Design review: a minibinder against a Bacteroidota/Chlorobiota transcriptional repressor

Target repressor: MNLHLREQLSQAGLKITPQRIAVLESFKSAPKHPTAEQIIAQVRLKHPEIAVGTIYNILDALVEKGIITRVKTDRDIMRYDSVSEKHHHLYCSESETIADYYDDELNKMLEEYFKKKRIDNFSVEEIKLQIMGKFSNP

Starting binder, 64 residues: QPDSDDNDVYERLDSRGRIWVLIVKPSGRANLYGPNGSVEVVTLEALLPDRRLRARGEIFRIIQ

Computed backbone of the complex, before any changes:
């Protein structure tokens, strides 16, 4: 059942542990773009023995290895994203809602821009836009 | 490749009983997590006796 998660950890060079599997599995039942608090609650519901600090340490490692990413917001709350497909974020300034925005044309345009506009002593690896606005029909 | 088992994990409780977490990597970089899940890079201020550490003017105790 969790063979995919085990392979994901192994390919990233992380030792497979029950605690790491539990954190990764929590993303399946969490809201989209969960906060650390939501992840901790999901994990500790099934595994109350796992310390809060251990969960943060696992999240740090998963981010460092690129398995998940942090989503920074203006509102001082960190969220996480387990989706590997290239995407951007729509951020609602009124409701604090975050939605995924997939746009291959935009991605290609951004890539083409930085092929022409070289940044000295810097190699662009990824561009993630945070697009601020308001939803017309929430 | 080494994993997060090489990090030192510290905790403290604030005056309201909420948990703050400090993750210190072997490189010396440290991430401070607030109870709301905020994270920021911080500078370690002091290593203290009895497996304690000071950061942001607060004392943390190792849990690992």
């Amino acid at each position: 059942m969790n063979l995919h998660l085990r392979e994901q950890l192994s390919q990233a060079g992380l030792k497979i542990t029950p605690q790491r599997i539990a954190v990764l599995e929590s993303f399946k039942s969490a809201p989209k773009h969960p906060t650390a608090e939501q992840i901790i609650a999901q994990v500790r519901l099934k595994h109350p023995e796992i310390a809060v600090g251990t969960i943060y340490n696992i999240l740090d490692a998963l981010v460092e290895k690129g398995i998940i990413t942090r989503v920074k917001t203006d509102r001082d709350i960190m969220r996480y994203d387990s989706v590997s497909e290239k995407h951007h974020h729509l951020y609602c300034s009124e409701s604090e809602t975050i939605a995924d925005y997939y746009d291959d044309e935009l991605n290609k345009m951004l890539e083409e821009y930085f092929k022409k506009k070289r940044i000295d002593n810097f190699s662009v690896e990824e561009i993630k836009l945070q697009i601020m606005g308001k939803f017309s029909n929430p | 490749q080494p994993d997060s088992d090489d990090n030192d994990v510290y905790e403290r409780l604030d005056s309201r009983g909420r948990i703050w977490v400090l993750i210190v990597k072997p490189s010396g970089r440290a991430n401070l997590y607030g109870p709301n899940g905020s994270v920021e890079v911080v500078t370690l201020e002091a290593l203290l006796p009895d497996r304690r550490l000071r950061a942001r003017g607060e004392i943390f105790r190792i849990i690992q």

The site centres on a target helix carrying V52, G53, T54, Y56, N57, D60, A61 and E64. Around it lie the target's basic K15 and R20, its T35–E37 segment, and R70 and M78. The binder meets this surface with a sheet of strands and an acidic N-terminal loop.

All structures and changes in binding here are computed, not measured. Each variant makes a few swaps in the template, the best design so far, and is compared with it. Swaps always name binder residues.

Variant 1 combines G17D, I19P, V41I and Q64R. In the template, I19 rests on target V52 and Q64 grazes target T54, while G17 and V41 make no lasting contact. The predicted binding outlook is negative, and the template stays. The variant cannot be placed reliably on the target, so its contacts are unknown. Proline removes a backbone hydrogen-bond donor and may distort the second strand, though I19P is not tested alone.

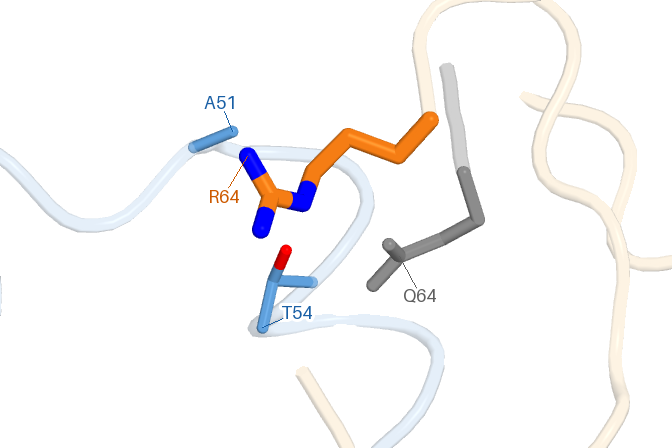
Q64R beside target A51 and T54, with the old side chain gray, the new one orange and target residues blue. These views use one predicted model apiece and draw its polar contacts as dashes; the text counts only contacts that most of the models share.

Variant 2 pairs K25A with Y33L. K25 forms a salt bridge with target D60; Y33 lies against target Y56 and D60 and hydrogen-bonds to D60 and R70. For binding, the pair is predicted to be strongly detrimental and is dropped. No dependable pose emerges. Neither new side chain can hydrogen-bond, so the likely cost is the polar network around target D60, along with the ring's packing.

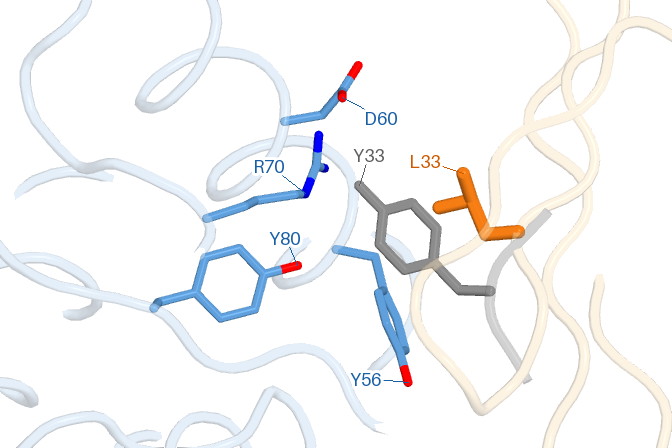
Y33L among target Y56, D60, R70 and Y80.

Variant 3 makes S4T and K25Y. S4 hydrogen-bonds to target R20 and, through its backbone, to N57; K25 pairs with target D60. In silico, these swaps should leave affinity about the same, and the template stands. T4 keeps the backbone bond and meets target A61, while Y25 hydrogen-bonds to target D60. This suggests that a neutral donor can stand in for the charge at position 25.

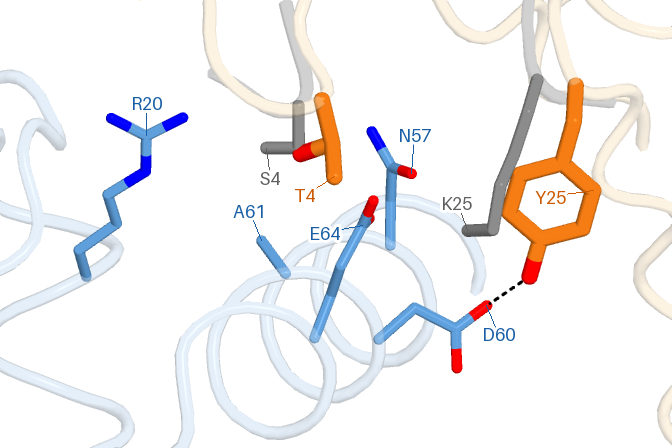
S4T and K25Y with target R20, N57, D60, A61 and E64.

Variant 4 carries I23T, K25A and Y33F. I23 sits against target Y56 and N57, K25 pairs with target D60, and Y33 bonds to target D60 and R70. The computed outlook is strongly negative, and nothing is kept. The binding mode is uncertain. Phenylalanine preserves the ring but lacks the hydroxyl, so lost polar bonds may combine with poorer packing from the smaller threonine.

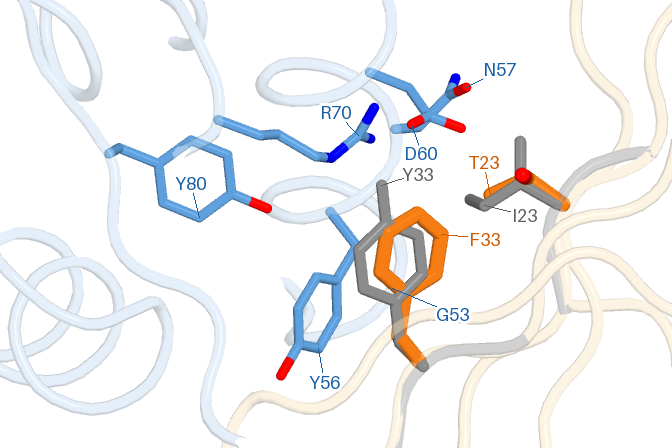
Y33F and I23T laid onto the template's pose, near target Y56, N57, D60 and R70.

Variant 5 introduces D5F, I23T and K25R. D5 and K25 form salt bridges with target R20 and D60 respectively, and I23 covers target Y56 and N57. The set is modelled as detrimental to binding and is set aside. There is no trustworthy pose to inspect. Since arginine retains the positive charge, the lost acid and the reduced hydrophobic surface at position 23 are the likelier causes.

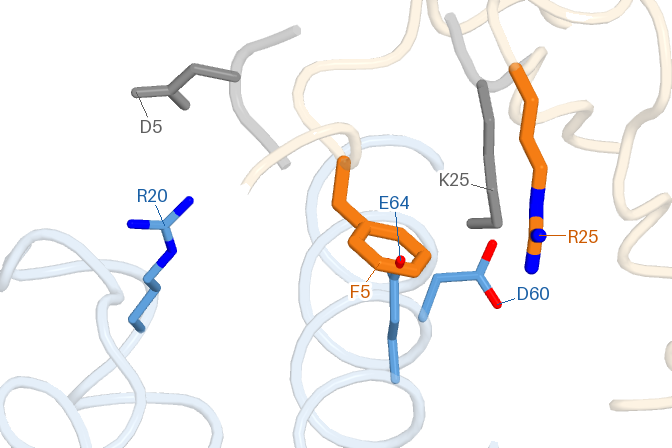
D5F and K25R overlaid on the template's pose, with target R20, D60 and E64.

Variant 6 combines D3S, D5T, Y33L and I63R. Both aspartates pair with target R20, Y33 links target D60 and R70, and I63 touches target G53. In silico, the swaps should lower affinity sharply, so the template remains. The complex is not confidently modelled. Removing polar partners from two parts of the site could explain the drop, but their shares cannot be separated.

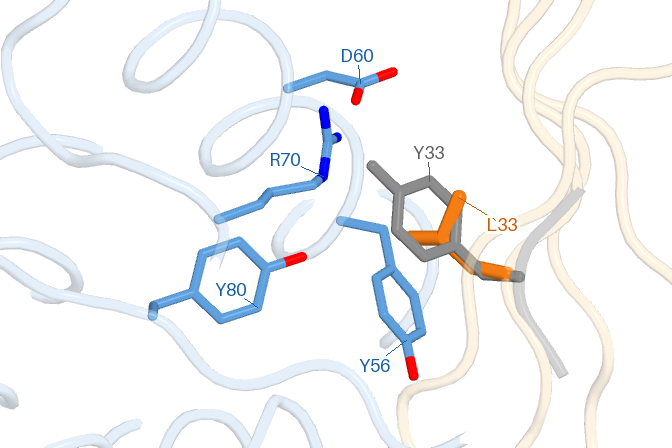
Y33L placed on the template's pose, among target Y56, D60, R70 and Y80.

Variant 7 makes D3P, D5H, E11Y and I63A. D3 and D5 engage target R20; E11 and I63 contact target G53, with E11 bonding to its backbone. The predicted outlook is strongly negative, and the swaps are discarded. No reliable placement results. As in variant 6, both acids facing target R20 are gone, which plausibly loosens the binder's loop.

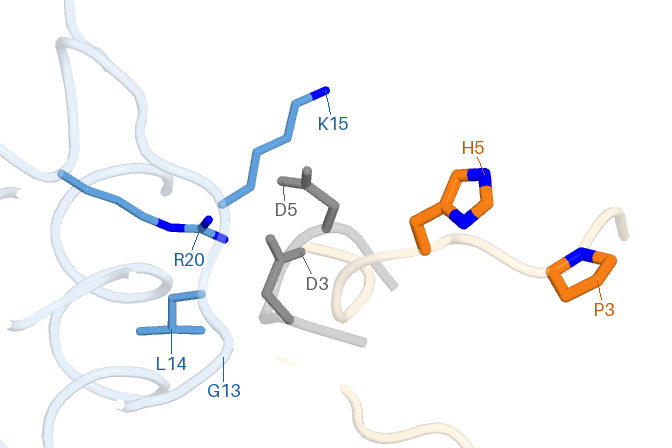
D3P and D5H laid onto the template's pose, near target G13, L14, K15 and R20.

Variant 8 carries Q1D, N7Y and V21I. Q1 brushes target K65, N7 hydrogen-bonds to target N57, and V21 nestles against target V52, G53 and Y56. For binding, the set is predicted to be detrimental, and the template holds. Its contacts cannot be assigned with confidence. Larger side chains at positions 7 and 21 may crowd a close approach to the helix.

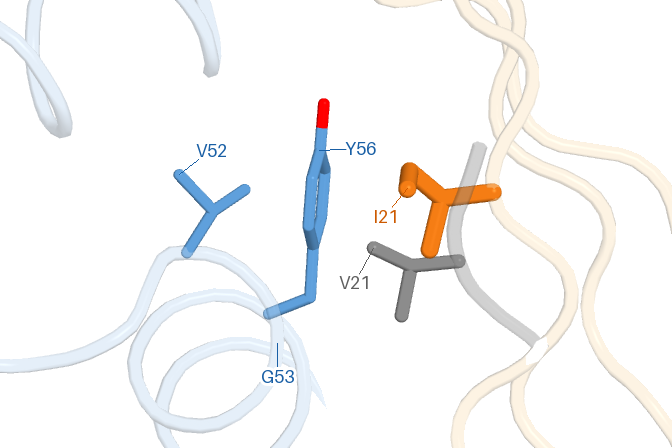
V21I against target V52, G53 and Y56.

Variant 9 pairs V39F with I63T. V39 rests on target M78, and I63 on target G53. In silico, the pair should raise affinity, and it becomes part of the template. F39 reaches target R70 as well as M78, while T63 makes no persistent contact. An aromatic ring suits both methionine and arginine's flat charged group, making F39 the plausible contributor, although neither swap is isolated.

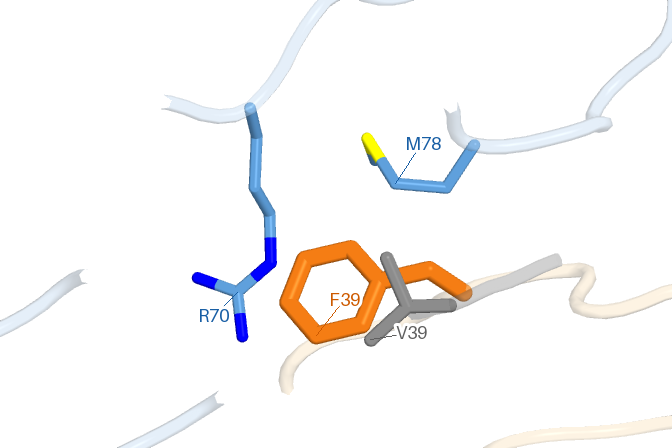
V39F beside target R70 and M78.

Variant 10 introduces V9S and N36F. V9 lies against target G53 and N57, and the backbone of N36 bonds to target E37. The computed outlook is negative, so neither swap is kept. F36 preserves that bond, but S9 only skims target G53. Elsewhere, V21 loses target G53, N7 bonds to target N57 through its backbone instead of its side chain, and Y33 gains target A36. Weaker packing against the helix is the likely cost.

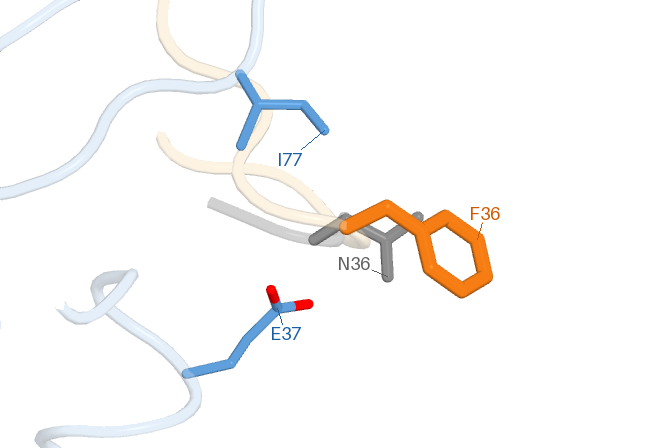
N36F near target E37 and I77.

Variant 11 combines S4D, N7D, I23V and N36D. S4 bonds to target R20 and N57, N7 to target N57, and the N36 backbone to target E37; I23 contacts target Y56 and N57. The combination is predicted to be highly detrimental and is dropped. No convincing pose is found. Shortening I23 and removing the amide donor of N7 may weaken the hold on target N57, while D36 may repel target E37.

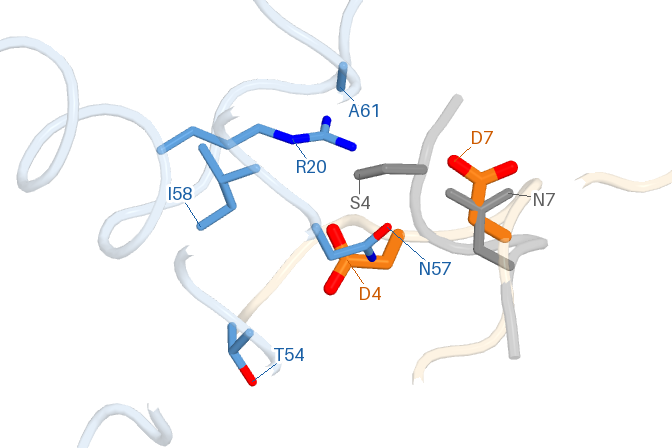
S4D and N7D overlaid on the template's pose, with target R20, T54, N57 and A61.

Variant 12 makes D3L and E11R. D3 pairs with target R20, and E11 bonds to the backbone of target G53. In silico, affinity should be essentially unaltered, and the template is retained. R11 has no stable partner, but L3 touches target G13 and forms a backbone-to-backbone bond with target K15. The D5 backbone also gains a bond to target N57, so new contacts may offset the lost ones.

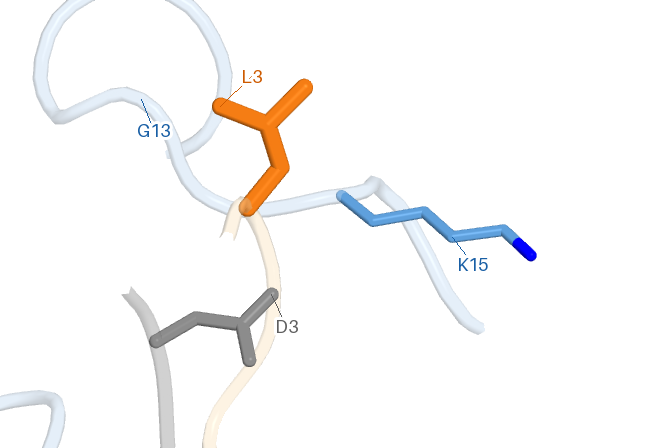
D3L near target G13 and K15, with the old binder laid onto the new pose.

Variant 13 carries I19L, G37D and L47P. I19 contacts target V52, G37 lightly brushes target A36, D76 and M78, and L47 has no regular partner. The predicted outlook is positive, and all three swaps are carried forward. L19 keeps target V52, and P47 stays uninvolved. D37 fits against target T35 and E37, hydrogen-bonding to T35 and to the backbone of A36 and E37. Aspartate suits the exposed amides at the start of a helix, which may outweigh the like charge of target E37, though the other swaps could contribute.

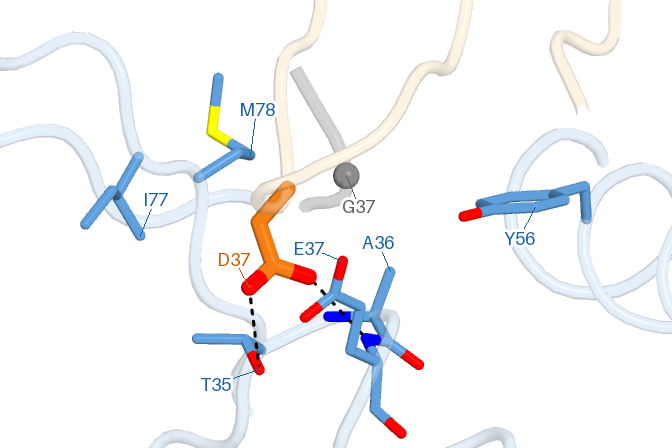
G37D with target T35, A36, E37 and M78.

Variant 14 introduces D8E, V41P, P47A and D50N. None of the old residues contacts the target consistently. For binding, the set is computed to be beneficial, and this variant becomes the template. The new residues make no lasting contacts either, although D3 gains a hydrogen bond to the backbone of target K15. The contacts do not clearly explain the gain.

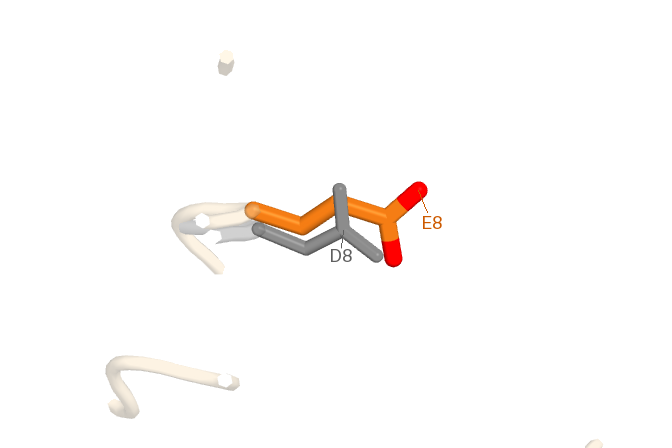
D8E, with no target residue close enough to draw.

Variant 15 combines S4D, S27D, N36R and I62F. In this template S4 rests on target A61 and the N36 backbone bonds to target E37; S27 and I62 lack steady partners. In silico, the swaps should raise affinity, and all four are adopted. D4 lies against target K15 and R36 keeps the backbone bond, while K25 loses its packing against target E64. Better charge matching near target K15 and E37 is a possible reason, though neither new residue forms a salt bridge. S4D also appears in variant 11, so the accompanying changes evidently matter.

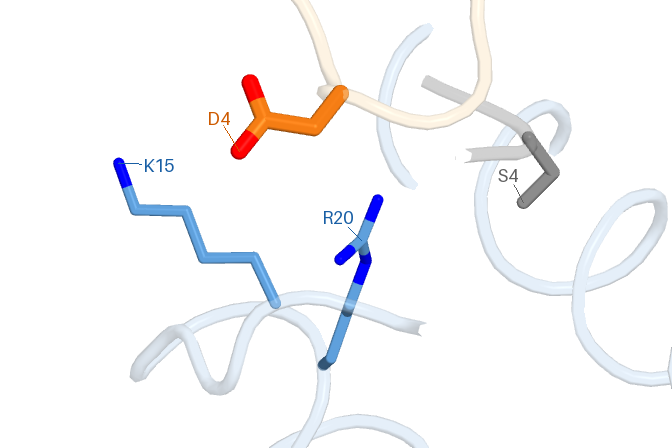
S4D near target K15 and R20, with the old binder laid onto the new pose.

Variant 16 pairs E11Q with Q64M. E11 now only grazes target G53, while Q64 touches and hydrogen-bonds to target T54. The modelled outlook is neutral, and the template is unchanged. Q11 remains marginal, M64 lies across target G53 and T54, and D5 gains a bond to target N57. These additions may balance the lost hydrogen bond.

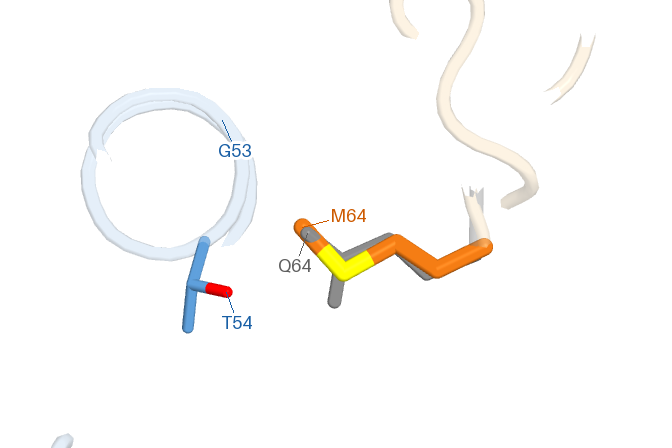
Q64M beside target G53 and T54.

Variant 17 makes N7H, I23Y, Y33M and D37Q. N7 bonds to target N57, I23 covers target Y56, N57 and D60, Y33 bonds to target D60 and R70, and D37 engages target T35–E37 and M78. The set is predicted to be severely detrimental to binding and is not kept. Its placement is unresolved. Disturbing several hydrogen-bonding groups while adding bulk at position 23 probably accounts for the loss.

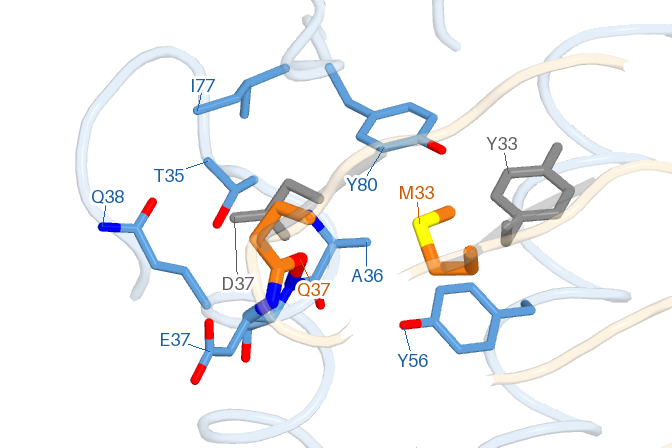
D37Q and Y33M with target T35, A36, E37, Y56 and Y80.

The best design overall is variant 15, which accumulates the swaps of variants 9, 13, 14 and 15, with alanine at position 47. It is predicted to bind far better than the start, with a confidently modelled interface.

Final binder: QPDDDDNEVYERLDSRGRLWVLIVKPDGRANLYGPRDSFEPVTLEAALPNRRLRARGEIFRFTQ

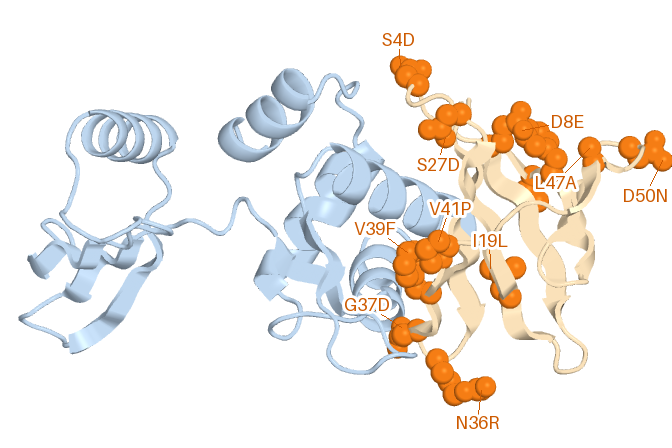
The whole final complex, with the target pale blue, the binder pale orange and side chains that differ from the start as orange spheres.

The predictions favor compact hydrophobic side chains at binder positions 9, 19, 21 and 23, covering target V52, G53, Y56 and N57. Around them they favor polar partners: binder N7 for target N57, Y33 for target D60 and R70, and lysine or another donor at position 25 for target D60. In the final model, binder N31 also bonds to target D60, K25 and R29 pair with target E64, and Q64 meets target T54.

At the edges, the favored design has an acidic loop facing target K15 and R20, aspartate at binder position 37 for target T35–E37, and an aromatic ring at position 39 for target R70 and M78. All swaps come in groups, so these preferences are inferences. The predictions argue against replacing binder Y33, I23 or N7, making position 9 small and polar, or removing D3 and D5 together: every variant that does so is expected to bind less well.